# Side-chain edits in a minibinder against a Streptomyces cobalamin-dependent protein

Target sequence: MKILLSGTASDSHTWNLVYLGLFLEERGHDIVALGPCVSPRLLTAACRRHAPDAVVLSSVNGHGYRDALAAVRALRAEPGLGALPVAVGGKLGTA

Starting binder sequence: SPKELKLRLTPIYEDEDVLMLKIEQEDENGNVWPFIVVHEEPEPGVRPKYLVILKADDITEEEAKEQIRKLLEENGIDASNAEIIVLLLPEN

Structure prediction before any mutation:
Amino acid sequence: MKILLSGTASDSHTWNLVYLGLFLEERGHDIVALGPCVSPRLLTAACRRHAPDAVVLSSVNGHGYRDALAAVRALRAEPGLGALPVAVGGKLGTA
Amino acid sequence: SPKELKLRLTPIYEDEDVLMLKIEQEDENGNVWPFIVVHEEPEPGVRPKYLVILKADDITEEEAKEQIRKLLEENGIDASNAEIIVLLLPEN
């Protein structure tokens, strides 16, 4: 499937994204990698441009829950993007 | 015989449109790997979709999907008509 892989808005780490992208490509997925520090606005623009089948966010700074919620709300507000499945891995913090 | 994953599910957020589930996987060394599954209420007639990331060797995607479906139903989430998409990563 075509997967948009992104760091979260508050997270500048890159190694987690590199490893995750390589493993998913090895499993036969087509990866669009956005890198770290991706705001919800940049995430939605990339989803419109690339039309992925799914979104995977990676956060290792402990803010993954908050950043994931913000990203999902932004996707939901955009026509045609509200049905994209989203998963978030890494160091997520507390709900 | 299929590998049985050690999984736990905790609902962490819910509103009218969004359900966020924390799924924790424990490996054979006792390390716990959490991830969040975000579910959005689909349009009428559209199947619910759950995207799940698991770290496992020696399991097929279909075996993993069935274990996720069971986990959802054990936690009161109707997954009988859900599309479950599993991304398998190496255990390393």

The target is a cobalamin-dependent protein from Streptomyces, possibly a single domain of it, and the binder is a 92-residue minibinder. Nothing here is measured experimentally: the structures and the effects on binding are all computational predictions.

At the site, binder strand 3 pairs with a target strand, binder I36 and V38 forming backbone hydrogen bonds with target V88 and V86. On one side, binder strands 1 to 3 meet the target helix bearing Y65, L69, V72, R73 and R76. On the other, binder strand 4 lies against target P85, V86 and A87, while strand 5 reaches target M1, I3 and the stretch from L20 to H29.

Each candidate is made from the incumbent, the best design so far, and compared with it. An edit is carried forward only if its candidate comes out ahead.

## 1. K to I at position 49

Changing K to I at position 49 leaves the prediction about level with the starting design. Either side chain, on binder strand 4, rests against target P85, which suggests that the hydrocarbon part of lysine already serves this contact. Binder I36 loses touch with target Y65 at no evident cost.

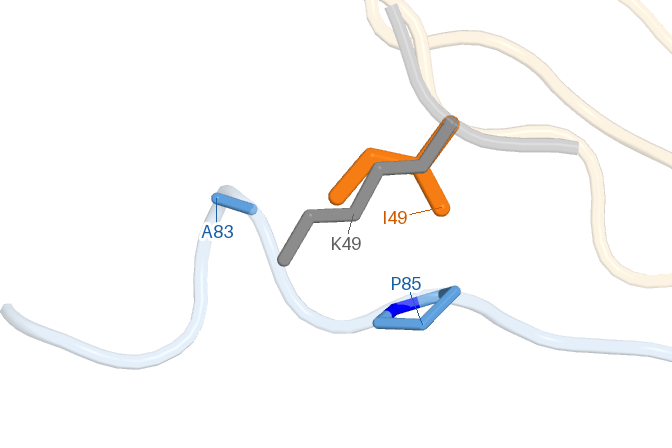
K to I at position 49, with the old side chain in gray, the new one in orange, and target A83 and P85 in blue. Each close-up shows one of several predicted models, with close polar atoms joined by dashes; some don't hold up in repeat predictions, and the text doesn't count them.

## 2. D to Q at position 57

The candidate with D to Q at position 57 scores about the same as the incumbent. This binder loop residue has no lasting contact with the target in either form, so removing its negative charge probably matters little to the interface.

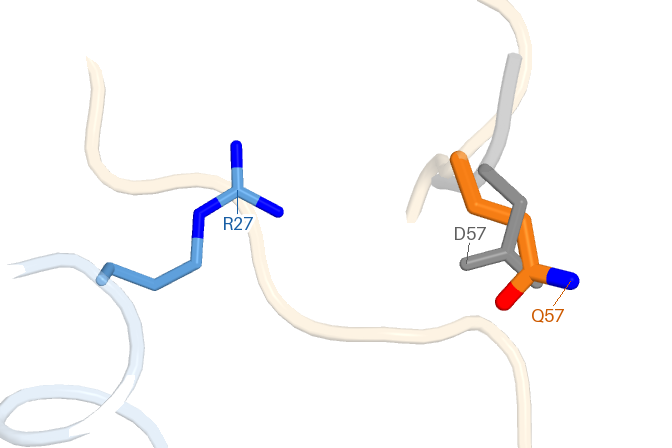
D to Q at position 57, shown with target R27.

## 3. L to M at position 89

With L to M at position 89, the predicted stability of the complex is essentially unchanged. The leucine on binder strand 5 touches target L20, and the longer, more flexible methionine reaches target F23 as well. An added contact need not make a better design.

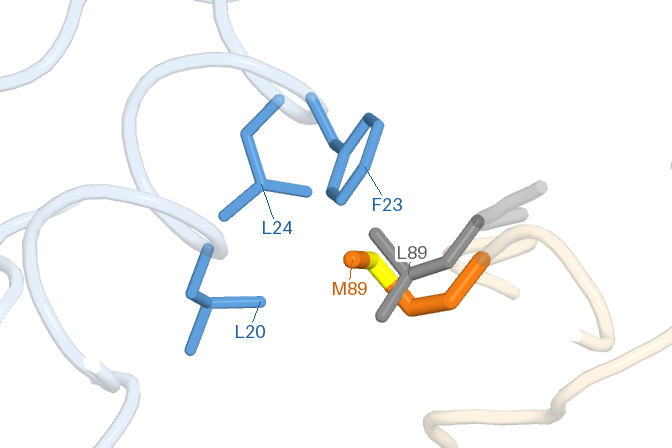
L to M at position 89, shown with target L20, F23 and L24.

## 4. L to N at position 87

The edit L to N at position 87 comes out far behind in the prediction. In the incumbent, this strand 5 leucine nestles among target I3, L24 and H29. With asparagine, the binder cannot be placed reliably, so its new contacts are unknown. A plausible cause is that a short polar amide fills a largely nonpolar patch poorly.

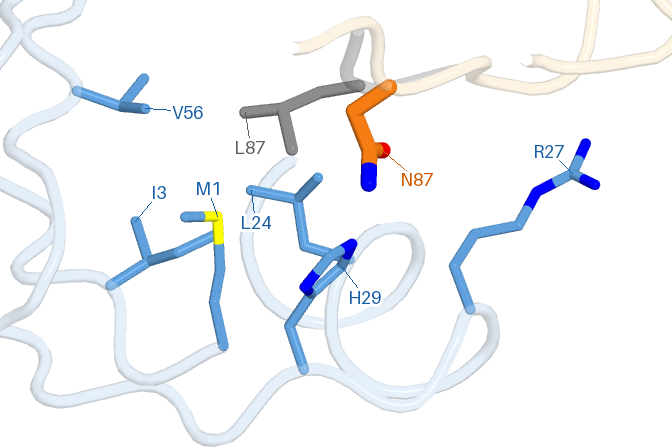
L to N at position 87, laid onto the incumbent's pose, with target residues including I3, L24 and H29.

## 5. M to L at position 20

Editing M to L at position 20 produces a near tie with the incumbent. From binder strand 2, both residues lie against Y65 and L69 of the target helix, and leucine appears to be an adequate nonpolar substitute. Elsewhere, binder I53 gains a contact with target V56 without apparent benefit.

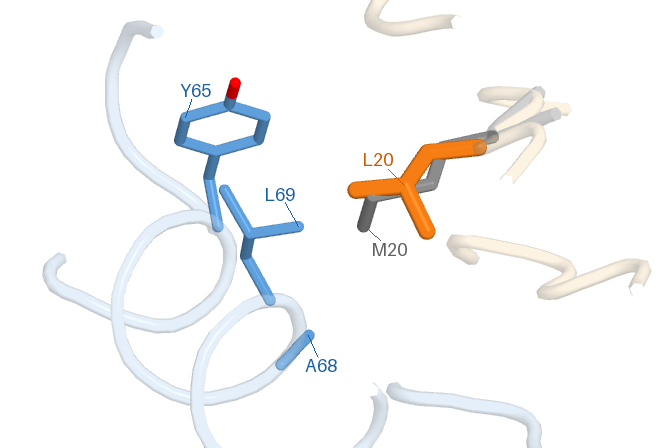
M to L at position 20, shown with target Y65, A68 and L69.

## 6. P to R at position 34

The prediction hardly moves for P to R at position 34. Proline, on binder strand 3, only grazes target loop residues G90 and L92. Arginine brushes these and target G93 just as lightly, and none offers its charge an acidic partner.

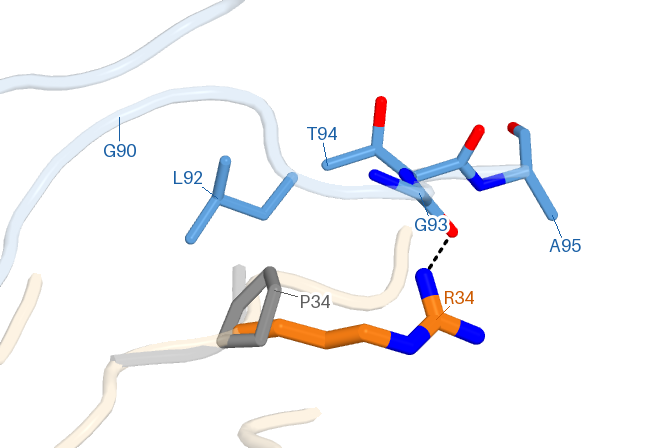
P to R at position 34, with target residues including G90, L92 and G93.

## 7. I to W at position 85

A candidate carrying I to W at position 85 scores on a par with the incumbent. The isoleucine on binder strand 5 touches target M1, whereas tryptophan also spreads to target D53 and P85. There seems to be room for a large ring here, but little reward for it.

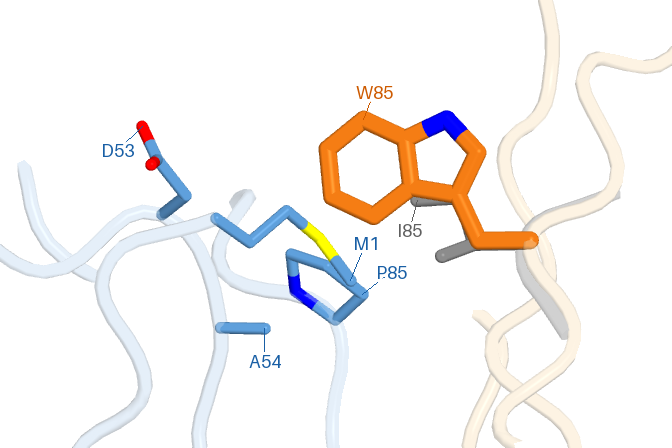
I to W at position 85, shown with target M1, D53, A54 and P85.

## 8. K to W at position 49

The edit K to W at position 49 is predicted to destabilize the complex. Tryptophan keeps lysine's contact with target P85, and binder I36 parts from target Y65. The same pattern is harmless with isoleucine in candidate 1, so the contacts do not explain the result. The bulk of the ring is one possible cause.

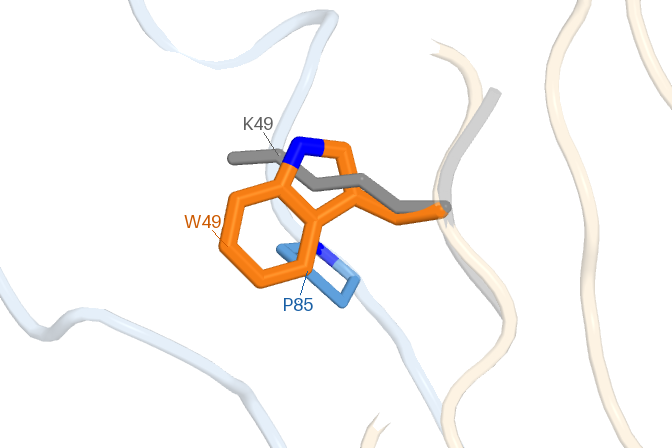
K to W at position 49, shown with target P85.

## 9. M to V at position 20

Changing M to V at position 20 puts the candidate neither ahead nor behind. The shorter valine keeps target Y65 but no longer reaches L69, and binder V38 loses its packing against target V86. Together with candidate 5, this suggests that position 20 accepts nonpolar side chains of differing length.

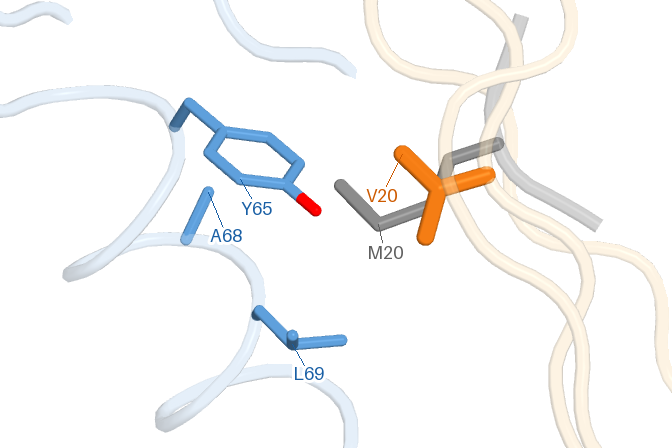
M to V at position 20, shown with target Y65, A68 and L69.

## 10. L to Y at position 51

With L to Y at position 51, the candidate scores far below the incumbent. The leucine projects from binder strand 4 onto target P85, V86 and A87, beside the paired strands. The tyrosine variant has no dependable modelled arrangement on the target. Its large ring and polar hydroxyl may be hard to accommodate so close to the pairing.

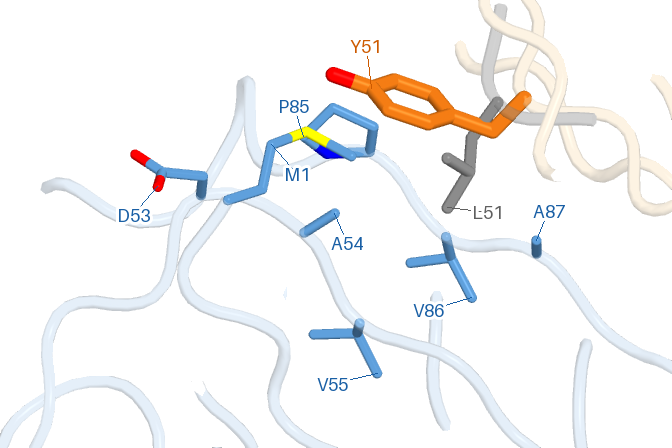
L to Y at position 51, with target residues including A54, P85, V86 and A87.

## 11. L to R at position 51

The edit L to R at position 51 is predicted to destabilize the complex severely. Leucine's fit against target P85 to A87 gives way to an uncertain placement of the whole binder. Arginine would bring a long, charged side chain onto a nonpolar surface, probably shedding water with little in return.

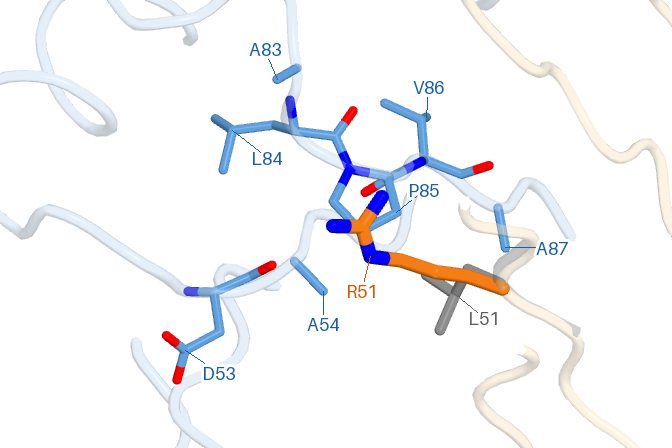
L to R at position 51, laid onto the incumbent's pose, with target residues including P85, V86 and A87.

## 12. L to K at position 87

The prediction puts L to K at position 87 far behind the incumbent. No trustworthy geometry emerges to show what replaces leucine's contacts with target I3, L24 and H29. Lysine has a substantial hydrocarbon stem, but that apparently cannot make up for its charged tip and unbranched shape.

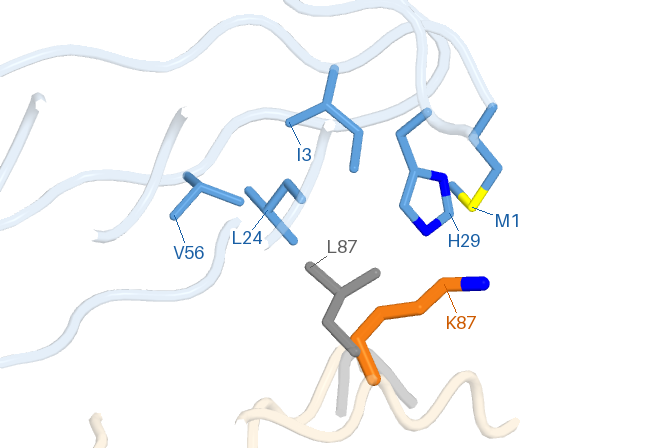
L to K at position 87, with target residues including I3, L24 and H29.

## 13. L to Q at position 87

The candidate with L to Q at position 87 scores far below the incumbent. Where leucine sits against target I3, L24 and H29, glutamine leaves the binding mode unresolved. Glutamine is uncharged and longer than asparagine, so neither charge nor shortness accounts for all three results here. Polarity is the likely common cause.

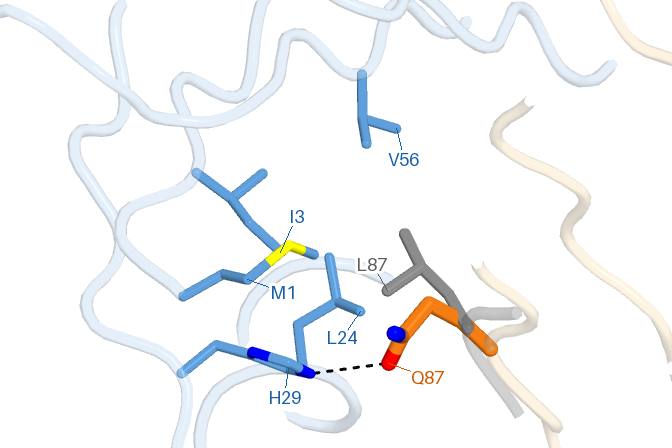
L to Q at position 87, shown with target M1, I3, L24, H29 and V56.

## 14. L to D at position 51

A large predicted destabilization follows from L to D at position 51. The binder has no well-defined position, so there are no new contacts to compare with leucine's at target P85 to A87. Since aromatic, basic and acidic replacements all fare badly, this spot appears to need a nonpolar side chain of moderate size.

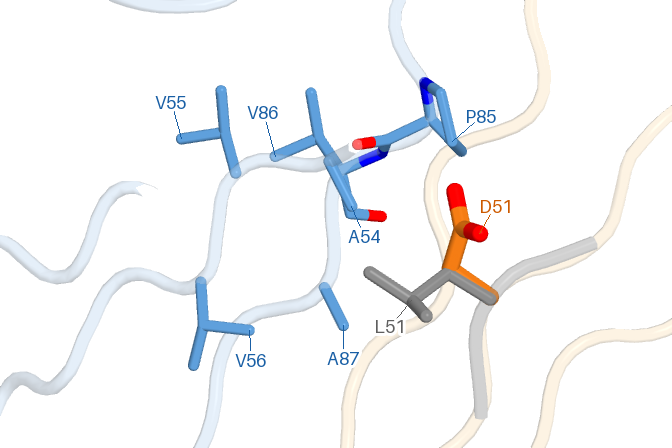
L to D at position 51, laid onto the incumbent's pose, with target residues including P85, V86 and A87.

## 15. E to L at position 41

The edit E to L at position 41 comes out ahead in the prediction, and this candidate replaces the starting design as the incumbent. Neither residue, in a binder loop just after strand 3, touches the target consistently, so the contacts do not explain the gain. An indirect effect of the lost charge or an altered loop conformation is possible.

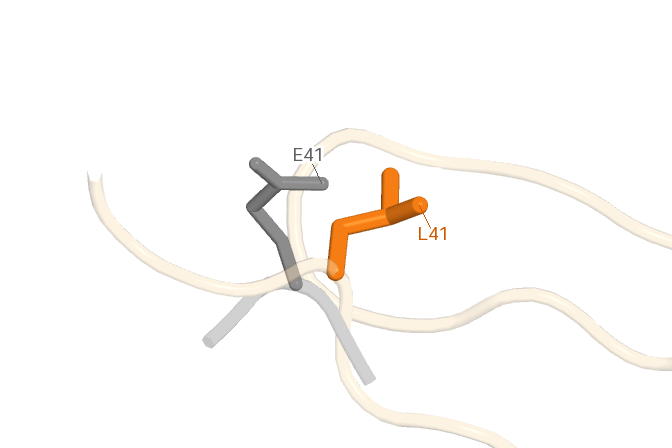
E to L at position 41, with no target residue near enough to be drawn.

## 16. F to I at position 35

Made alongside the retained binder L41, F to I at position 35 scores about level with the new incumbent. Phenylalanine on binder strand 3 lies over target G89, while isoleucine touches target L92 instead. Binder E40 also loses its packing against target R76. These changes seem to balance, and phenylalanine stays.

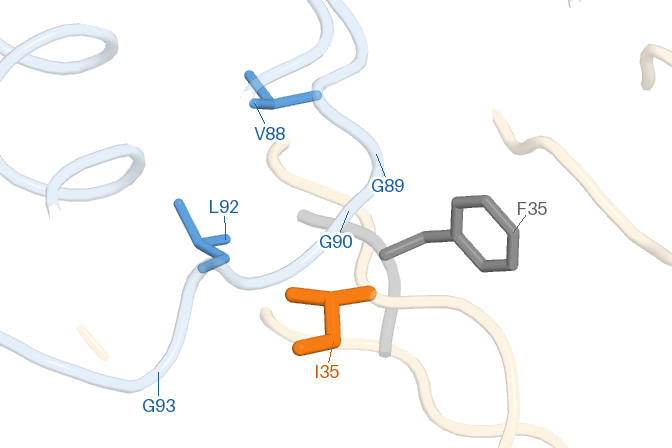
F to I at position 35, with target residues including V88, G89 and L92.

## 17. P to D at position 90

With P to D at position 90, the candidate falls behind in the prediction. Proline, in the binder loop after strand 5, rests against target F23. Aspartate gives up that contact and forms a salt bridge with target R27, but it also approaches the negatively charged target E26. Meanwhile, binder E40 loses its salt bridge with target R76. The repulsion and the losses probably outweigh the new ion pair.

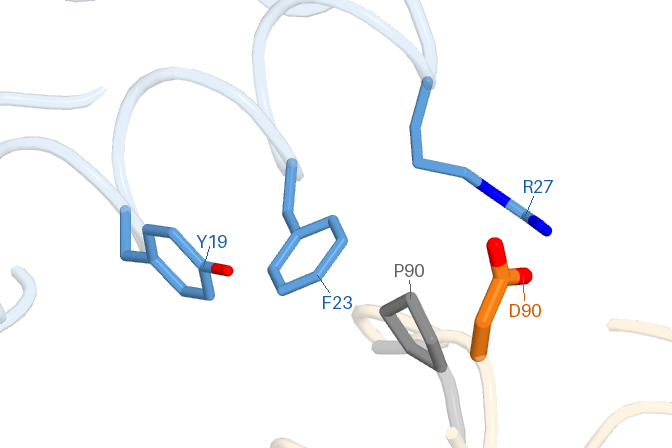
P to D at position 90, shown with target Y19, F23 and R27.

## 18. F to W at position 35

Changing F to W at position 35 is predicted to stabilize the complex, and the edit joins binder L41 in the incumbent. Tryptophan keeps phenylalanine's contact with target G89 and extends to target L20 and V88. Glycine has no side chain, which likely leaves room for the broad indole ring to span the space between target strand and helix.

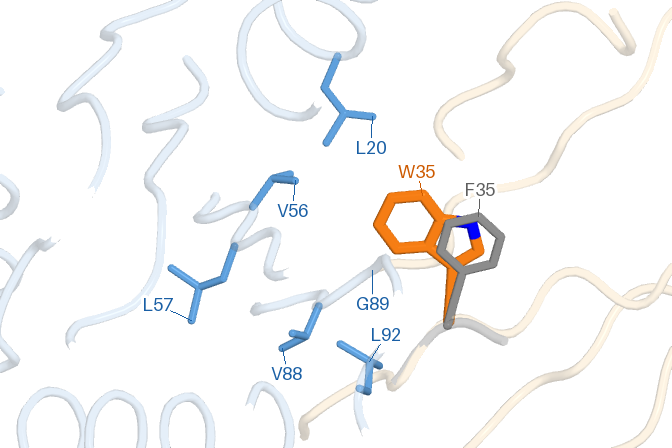
F to W at position 35, with target residues including L20, V88 and G89.

## 19. W to Y at position 35

The candidate with W to Y at position 35 scores below the incumbent, so tryptophan is kept. Tyrosine retains target G89 but loses L20 and V88, returning to the pattern seen with phenylalanine. The advantage therefore seems to lie in tryptophan's size and shape, beyond aromatic character alone.

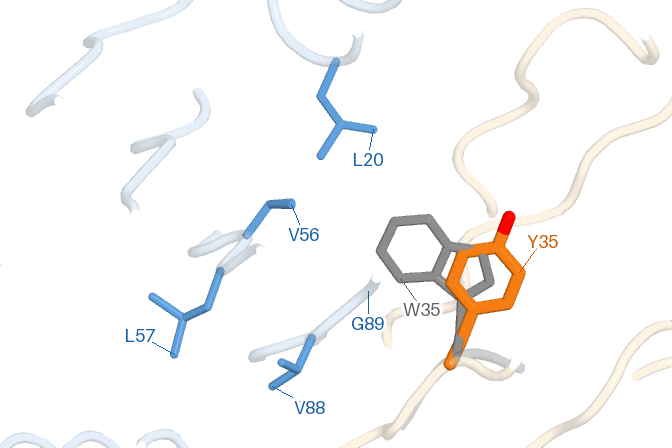
W to Y at position 35, shown with target L20, V56, L57, V88 and G89.

## The resulting design and what the target favors

Best design overall: SPKELKLRLTPIYEDEDVLMLKIEQEDENGNVWPWIVVHELPEPGVRPKYLVILKADDITEEEAKEQIRKLLEENGIDASNAEIIVLLLPEN

This design carries E to L at position 41 and F to W at position 35. It comes out far ahead of the starting design in the prediction, and its interface is modelled with confidence.

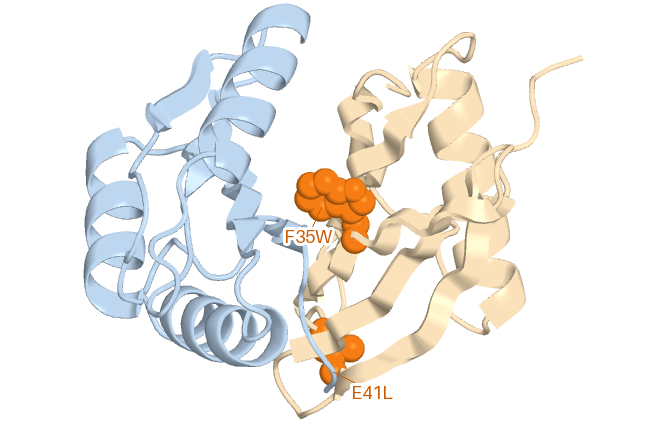
The final complex, with the target in pale blue, the binder in pale orange, and the edited binder side chains W35 and L41 as orange spheres.

The predictions favor a binder that pairs a strand with target V86 and V88, through the backbones of binder V38 and I36, and surrounds that pairing with nonpolar side chains. Of the positions tested, binder 51 and 87 are the most sensitive. Leucine suits both, the former against target A54 and P85 to A87, the latter against target I3, L24 and H29. Tryptophan is preferred at binder position 35, where it reaches target L20, V88 and G89. Proline does better than aspartate at position 90, beside target F23, and leucine does better than glutamate at position 41 for reasons that remain unclear.

Along the target helix, binder I12, Y13, V18 and M20 cover target Y65, L69 and V72, while binder D15 and E40 form salt bridges with target R73 and R76. Of these binder positions only 20 is tested, and methionine, leucine and valine serve about equally there. The edits tried at binder positions 34, 57, 85 and 89 make little difference, even when they add contacts.

Above all, the predictions argue against polar or charged side chains at binder positions 51 and 87, including tyrosine at 51. They also disfavor tryptophan at position 49, exchanging tryptophan for tyrosine at position 35, and placing aspartate at position 90, close to target E26.